How does a small antibody hold on to a surface that mixes exposed acids with greasy patches? It has to pair charges and cover hydrocarbon at once, using a few loops. The surface here belonged to a RimJ/RimL family protein N-acetyltransferase from Actinomycetes, and the binder was a nanobody. All structures and effects below come from computer prediction, and real binding may differ.

The target: MLPRIDAIRTARLVLRPFDADDVEDVWDYQREAVVARYMPWRERDRDEVAAAVRQMVTEDALSGEGDCLSLAVTDPGSGTVIGQVELVWLSETGGLGEIGFVFSPRFQGQGMATEAVRELLRLAFERLGLHRVVGRCVAGNSASAALLRRVGMRQEAHFVEGCLLKGRREDELVFAVLRSEWRRPQK

The starting nanobody: QVQLQESGGGSVQAGGSLTLSCAASGYTFSILYTGWFRQAPGKENEGVAAIRKKDGSTTYADSVKGRFTISRDNAKDTVYLRMNSLKPEDTAIYYCASTFRWYGGLKGFRYWGQGTQVTVSS

Here is the predicted structure of the unmutated complex.
């Protein structure tokens, strides 16, 4: 299990549990059509974001299989939430996890998303001790596929029309990385 | 990949009951939430109920609260929708859907079955 996370500092970021006060920053990016394009949800209004943040505030530990850890990705200078990362504990016996991420368009292209996701993978392998971590994206989401490759994941599947998002059939890509592949010098 | 197979649809008179089943197979590790959705003729798809695998917690649409019950048999990877006190307005194609990540609100499910027809006559 993984007890409550306080905060994790990286070179340029602080990853921390969500707070109820994060609603405005989260809404700033989740209301955007470009952010919702490849997600199972449409652009969110403020009430929908408030509900999502209330749930994410509770996702600050991994006590067992089926739990999700959600971390706000913040700029340490301003404290602004620029994105979110998540780790779902899929199987305790199998040592399986899955990651997800959403980032503000204003902060993409600077390597910050890659830095945050690498830190999440470090938690998954070094703190939780998972054997295998998976990431999924819609095939048309080339930015997410590229990020998953950059953090060292290998594409293992392309499911033709493998999911149905907002009434549209989409191809789904599956990426994975093993603990044995992760063992690298610290970043 | 996750595969979902609905069964149990059919015709019933108003006031009657039906139970739908959703059997999951394939990569079932990714099934952490299962929901039922329905689409009536000429209407948009709407969420009916959802259940979390880990703790059995449930969510219902207001239109079905008190009449419908969602439950899960974890040993069989099967989710049920028990529908009581059926009304003609409940006539729809019912779909099972699943996801590994859900924020509530009876929407945002990723993997879908093919649907089963429920018809409630007056």

Numbering runs sequentially along each chain, with no antibody scheme. Mutations are always in the nanobody, and each round began from the best design so far, called the working design.

Round 1 tried F29L/Y111A. In CDR1, F29 lay against target S91 and L96; in CDR3, Y111 rested on target C163 and E172, hydrogen bonding to the latter. Next to the working design, the variant was predicted to bind far worse. No reliable pose emerged. Losing both rings probably removed too much contact surface.

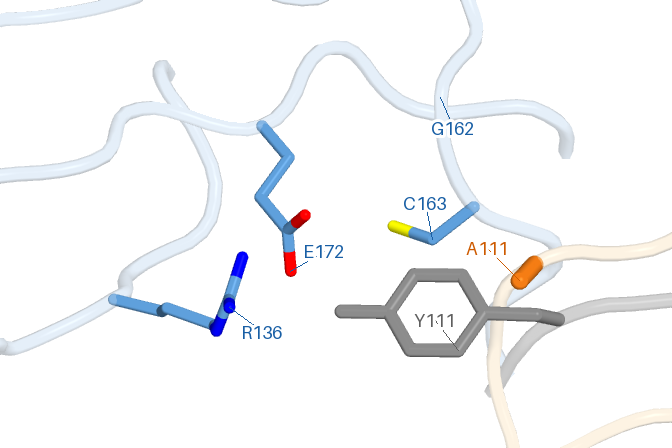
Y111A near target R136, C163 and E172, with the old side chain gray, the new one orange and target residues blue. The close-ups each come from a single predicted structure, whose polar contacts are dashed; the text goes by what most predictions agree on, which may be fewer bonds.

Round 2 tested S30E/W102E. S30 grazed target L90 and R136, while the backbone of W102, in CDR3, hydrogen bonded to target Q55. My read was a probable large loss in predicted affinity. The model could not place the binder confidently; perhaps the extra negative charge clashed with the site's acids.

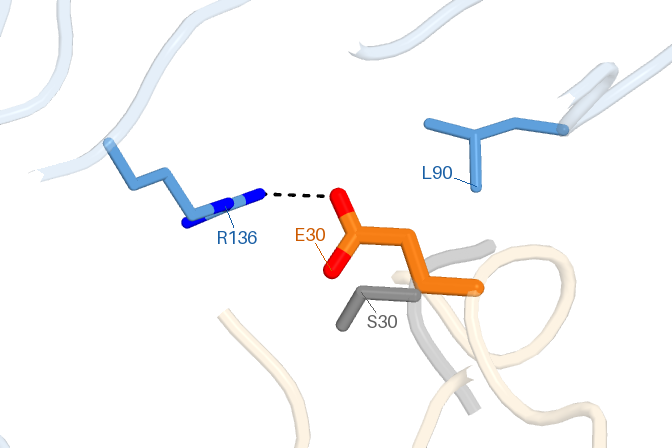
S30E beside target L90 and R136.

Round 3 paired Y103H/F109L in CDR3. Y103 covered target A52 and M56 and hydrogen bonded to E86, whereas F109 only brushed target L164. The computed verdict was strongly detrimental. Without a trustworthy pose, I can only suspect that the smaller side chains supported the loop less well.

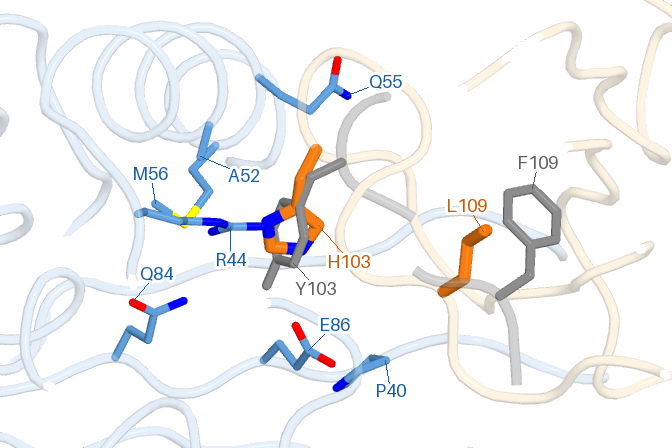
Y103H/F109L with target A52, M56 and E86 among the residues shown.

Round 4 brought Y27N/F109I. Y27, in CDR1, skimmed target L90, L96 and R136, and F109 lightly touched target L164. This variant was expected to bind far worse than the working design, and it had no dependable pose. Such faint contacts do not explain the drop, though the rings may have shaped their own loops.

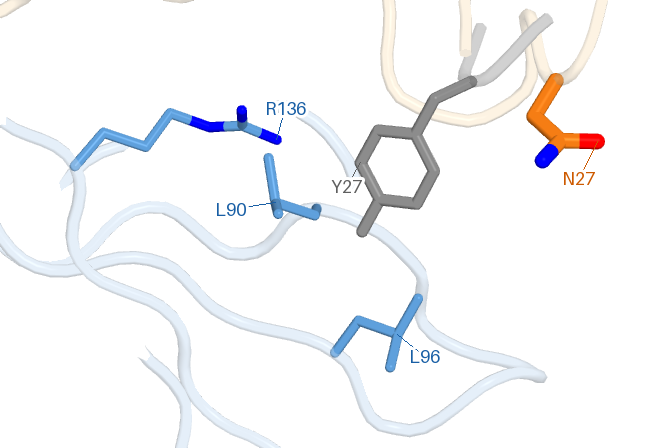
Y27N near target L90, L96 and R136.

Round 5 combined F100S/G104P/K107E in CDR3. F100 pressed against target E98, G104 grazed target Q55, and K107 formed a salt bridge with target E48. The prediction pointed to a gain in affinity, and all three mutations entered the working design.

S100 now hydrogen bonded to E98, plausibly a better welcome for an acid than a greasy ring. P104 settled against target helix residues A51, A52 and Q55, and may have stiffened the loop. E107 lay on target W41 and formed a salt bridge with R44. None can take sole credit.

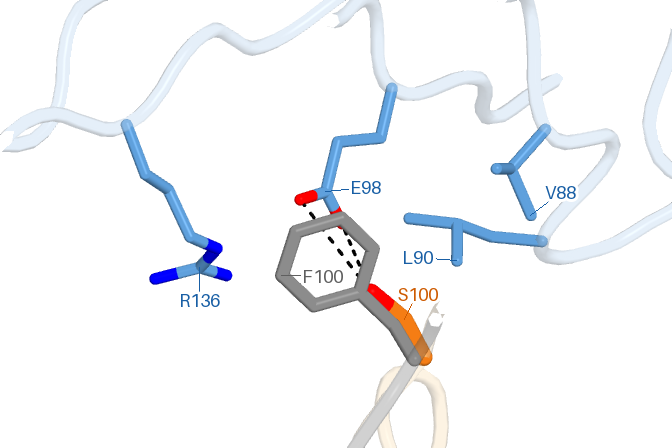
F100S among target V88, L90, E98 and R136.

Round 6 tried R101W/R110Q in CDR3. R101 made salt bridges to target E59 and E86, hydrogen bonded to S70 and leaned on C68. R110 paired backbones with target L164 and charges with E172. The modelled effect was severely detrimental. W101 lay on target M39 and P40 instead, and Q110 kept its backbone bond while touching P40 and L165. Binder R52 also lost target G66 and D67. Abandoning so many salt bridges was the likely cost.

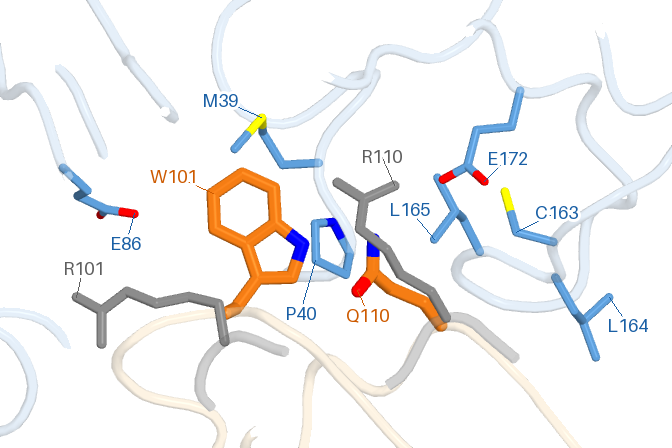
R101W/R110Q with target M39, P40, E86, L164 and E172.

Round 7 tested W102H/E107M. W102 held target Q55 through its backbone, and E107 engaged target W41 and R44. Predicted binding fell far below that of the working design. H102 scarcely reached Q55, and M107 lay against target E98. Uncharged methionine could not replace the salt bridge, which may account for part of the loss.

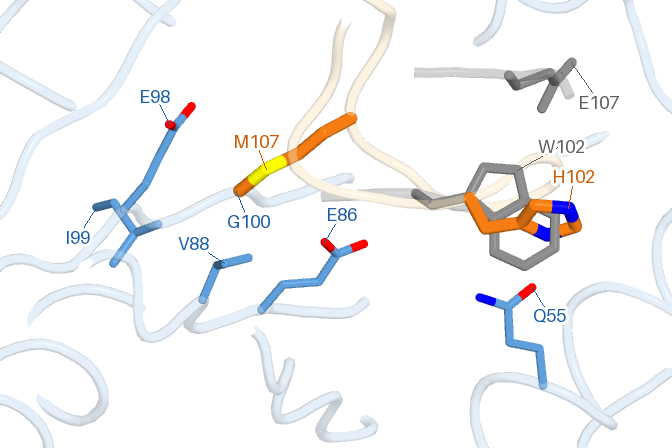
E107M/W102H near target Q55 and E98, with the old binder laid onto the new pose.

Round 8 made F29R/P104H. F29 sat on target S91 and L96, and P104 on target A51, A52 and Q55. I read the prediction as a loss in affinity. R29 retained only L96 and H104 only A51, suggesting that both fitted their patches less snugly.

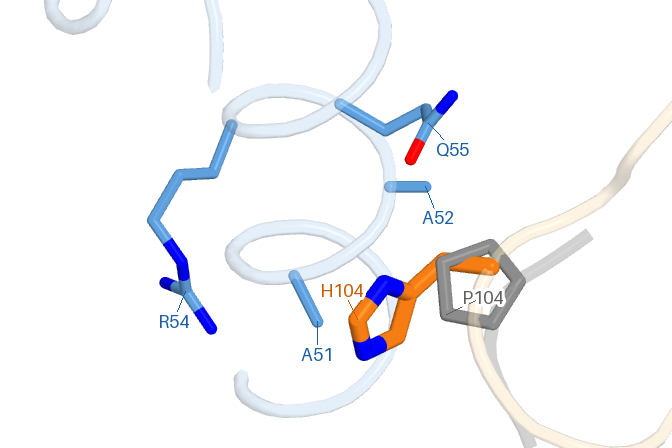
P104H beside target A51, A52 and Q55.

Round 9 tried Y103F/E107L. By now Y103 rested on target P40 and W41, while E107 still met target W41 and R44. The computed verdict was detrimental. F103 only skimmed target R44 and A51, and L107 moved to target E98, as methionine had. Stripping these polar groups seemed to unseat this stretch of CDR3.

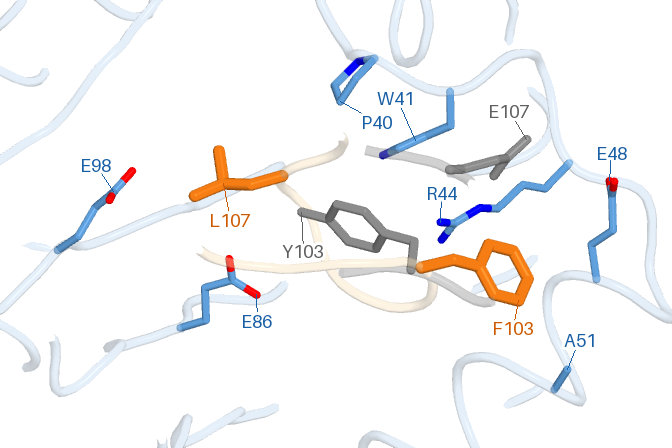
Y103F/E107L with target P40, W41, R44 and E98.

Round 10 combined R52I/P104K/R110E. R52, in CDR2, bonded to the backbone of target G66 and formed a salt bridge with D67. P104 lay along the target helix, and R110 held target L164 and E172. The variant was predicted to bind far worse than the working design.

The pose shifted. I52 found no lasting partner, and E110 placed its charge near the like-charged E172. K104 gained a salt bridge to target E59, but binder R101 lost its own, so the new pairing may merely have displaced an existing one.

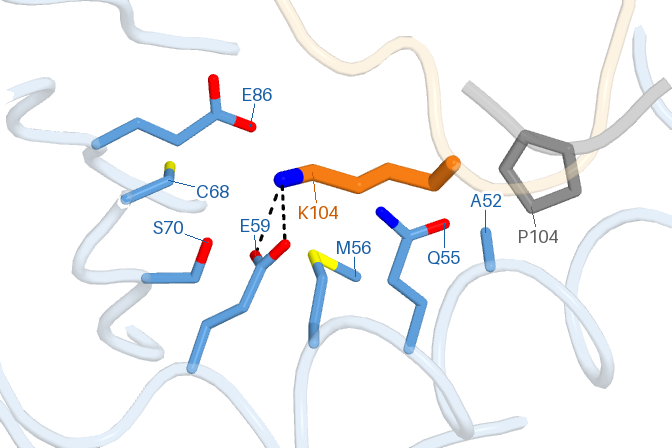
P104K near target A52, Q55, M56 and E59.

Round 11 tested S30G/Y33D/K54T. S30 brushed target L90 and R136, Y33 grazed target G66, and K54, in CDR2, touched G66 and paired with target D67. The model suggested a steep loss in affinity and offered no convincing pose. Removing a positive charge and adding a negative one near an acidic target loop was a plausible cause.

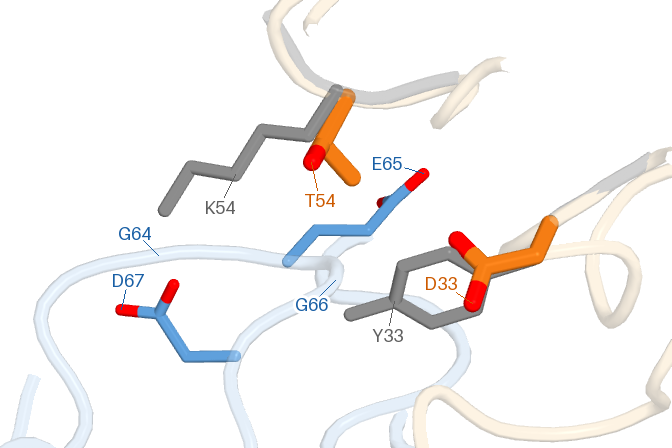
K54T/Y33D by target E65, G66 and D67, with the variant laid onto the earlier design's pose.

Round 12 paired S30R/S100Q. S30 was in slight contact with target L90 and R136, and S100 hydrogen bonded to target E98. The change came out as detrimental in the prediction. Q100 kept that bond, added another to R136 and touched L90, but R30 brought positive charge close to R136. Repulsion or crowding may have outweighed the additions.

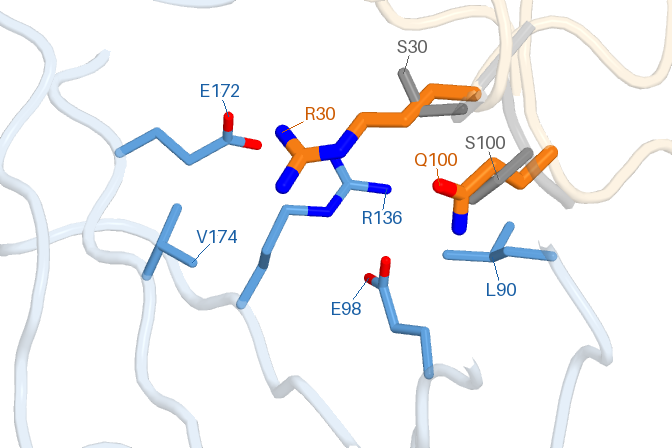
S100Q/S30R with target L90, E98 and R136.

Round 13 tried W102M/R110I. W102 bonded through its backbone to target Q55; R110 had its backbone bond to target L164 and salt bridge to E172. Compared with the working design, this variant was predicted to bind better, and both mutations were carried forward.

Both backbone bonds survived. I110 gave up the salt bridge and nestled against target P40, while binder G108 gained a backbone bond to that same proline. Hydrophobic contact and closer backbone pairing may have repaid the lost charge, although M102's share is unknown.

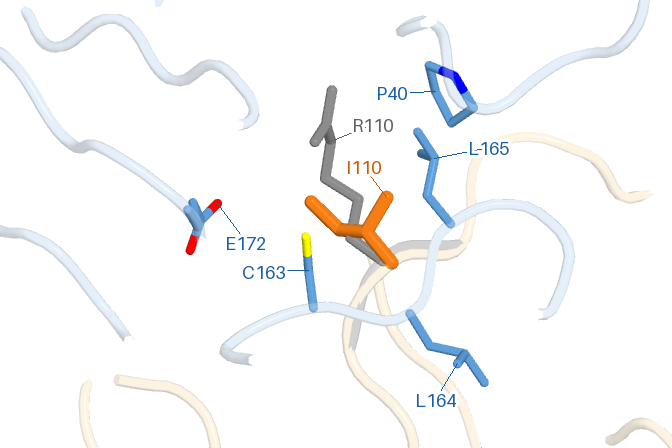
R110I among target P40, L164, L165 and E172.

Round 14 made F29Y/L106F. F29 lay on target S91 and L96, while L106, in CDR3, had no persistent partner. My read was probably no real difference in predicted affinity, and the working design stayed. Y29 covered the same patch and F106 remained out of contact, so the interface apparently had little to notice.

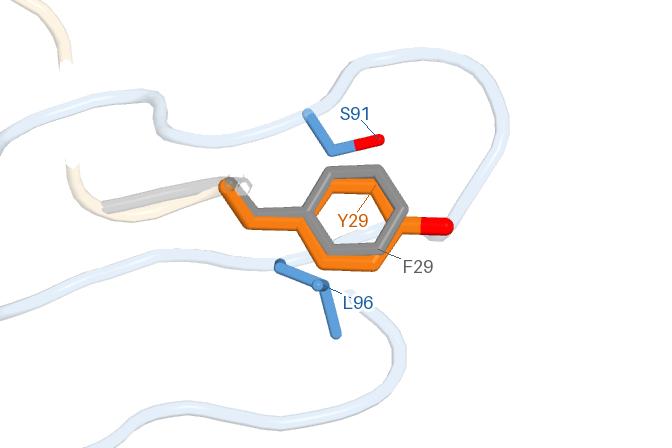
F29Y against target S91 and L96.

Round 15 tested F29L/Y103W/I110E. F29 covered target S91 and L96, Y103 now touched target W41 and hydrogen bonded to E86, and I110 met target P40 and L164. The modelled result was detrimental. L29 made only glancing contacts, W103 had no stable partner, and binder S100 lost target E98. E110 kept both partners and added target L165, which hints that the trouble lay more at positions 29 and 103.

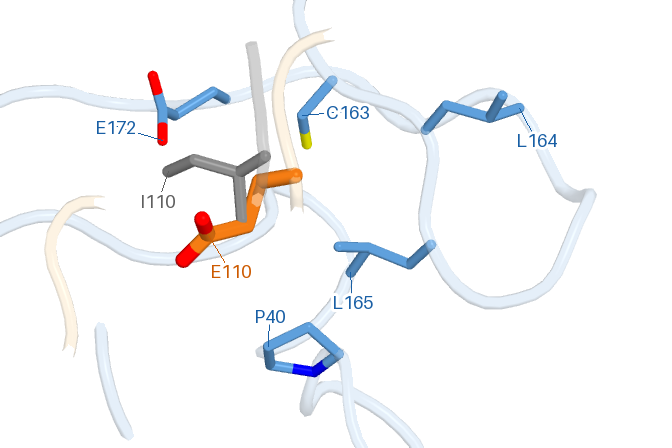
I110E with target P40, L164, L165 and E172.

Round 16 brought Y27W/R52W/S100N. Y27 skimmed target L96 and R136, R52 held target G66 and D67, and S100 bonded to target E98. Binding was expected to be far weaker than for the working design. W27 settled on target L90 and R136 and N100 kept the E98 bond, but W52 only grazed G66. The missing arginine was the likeliest culprit.

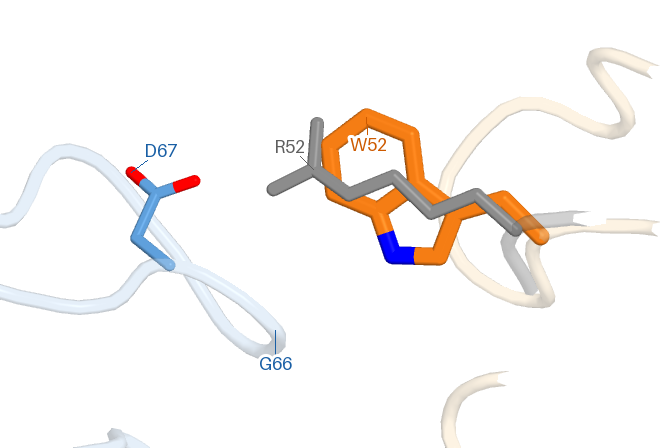
R52W beside target G66 and D67.

Round 17 combined R52Y/R101W/P104T. R52 gripped target G66 and D67, R101 bridged target E59 and E86, and P104 rested on the target helix. The prediction indicated a large loss in affinity. Y52 hardly touched G66, W101 again went to target M39 and P40, and T104 lost steady contact. The rings evidently could not stand in for arginines facing acids.

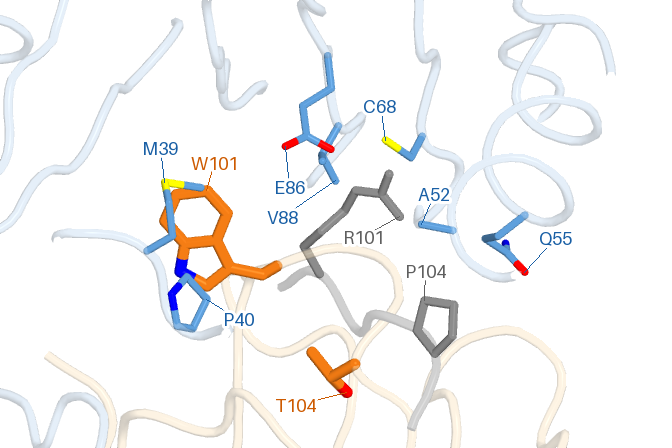
R101W/P104T with target M39, P40, A52, Q55 and E86.

The best design overall came from round 13. It carried F100S/W102M/G104P/K107E/R110I, had a confidently modelled interface and was predicted to bind better than the start.

Its sequence: QVQLQESGGGSVQAGGSLTLSCAASGYTFSILYTGWFRQAPGKENEGVAAIRKKDGSTTYADSVKGRFTISRDNAKDTVYLRMNSLKPEDTAIYYCASTSRMYPGLEGFIYWGQGTQVTVSS

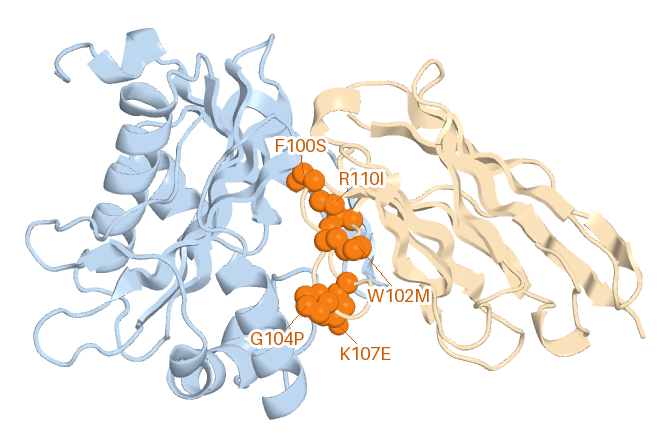
The whole final complex, with the target pale blue, the binder pale orange and side chains that differ from the start as orange spheres.

So what does this target want? Mutations always came in groups, so each preference is an inference. The predictions favor positive side chains facing its acids: binder R101 at target E59 and E86, and binder R52 and K54 at target D67. They also favor a small hydrogen-bonding serine at binder position 100 for target E98, and glutamate at 107 for target R44.

For shape, the predictions favor phenylalanine or tyrosine at binder position 29 over target L96, proline at 104 against the helix, and tyrosines at 103 and 111, bonded to target E86 and E172. Methionine at 102 and isoleucine at 110 suited a loop whose backbone held target Q55, P40 and L164.

They argue against trading R52 or R101 for hydrophobic residues, shrinking the aromatics at 27, 109 or 111, and placing like charges beside target R136 or E172. A new contact was seldom worth it when established ones were lost.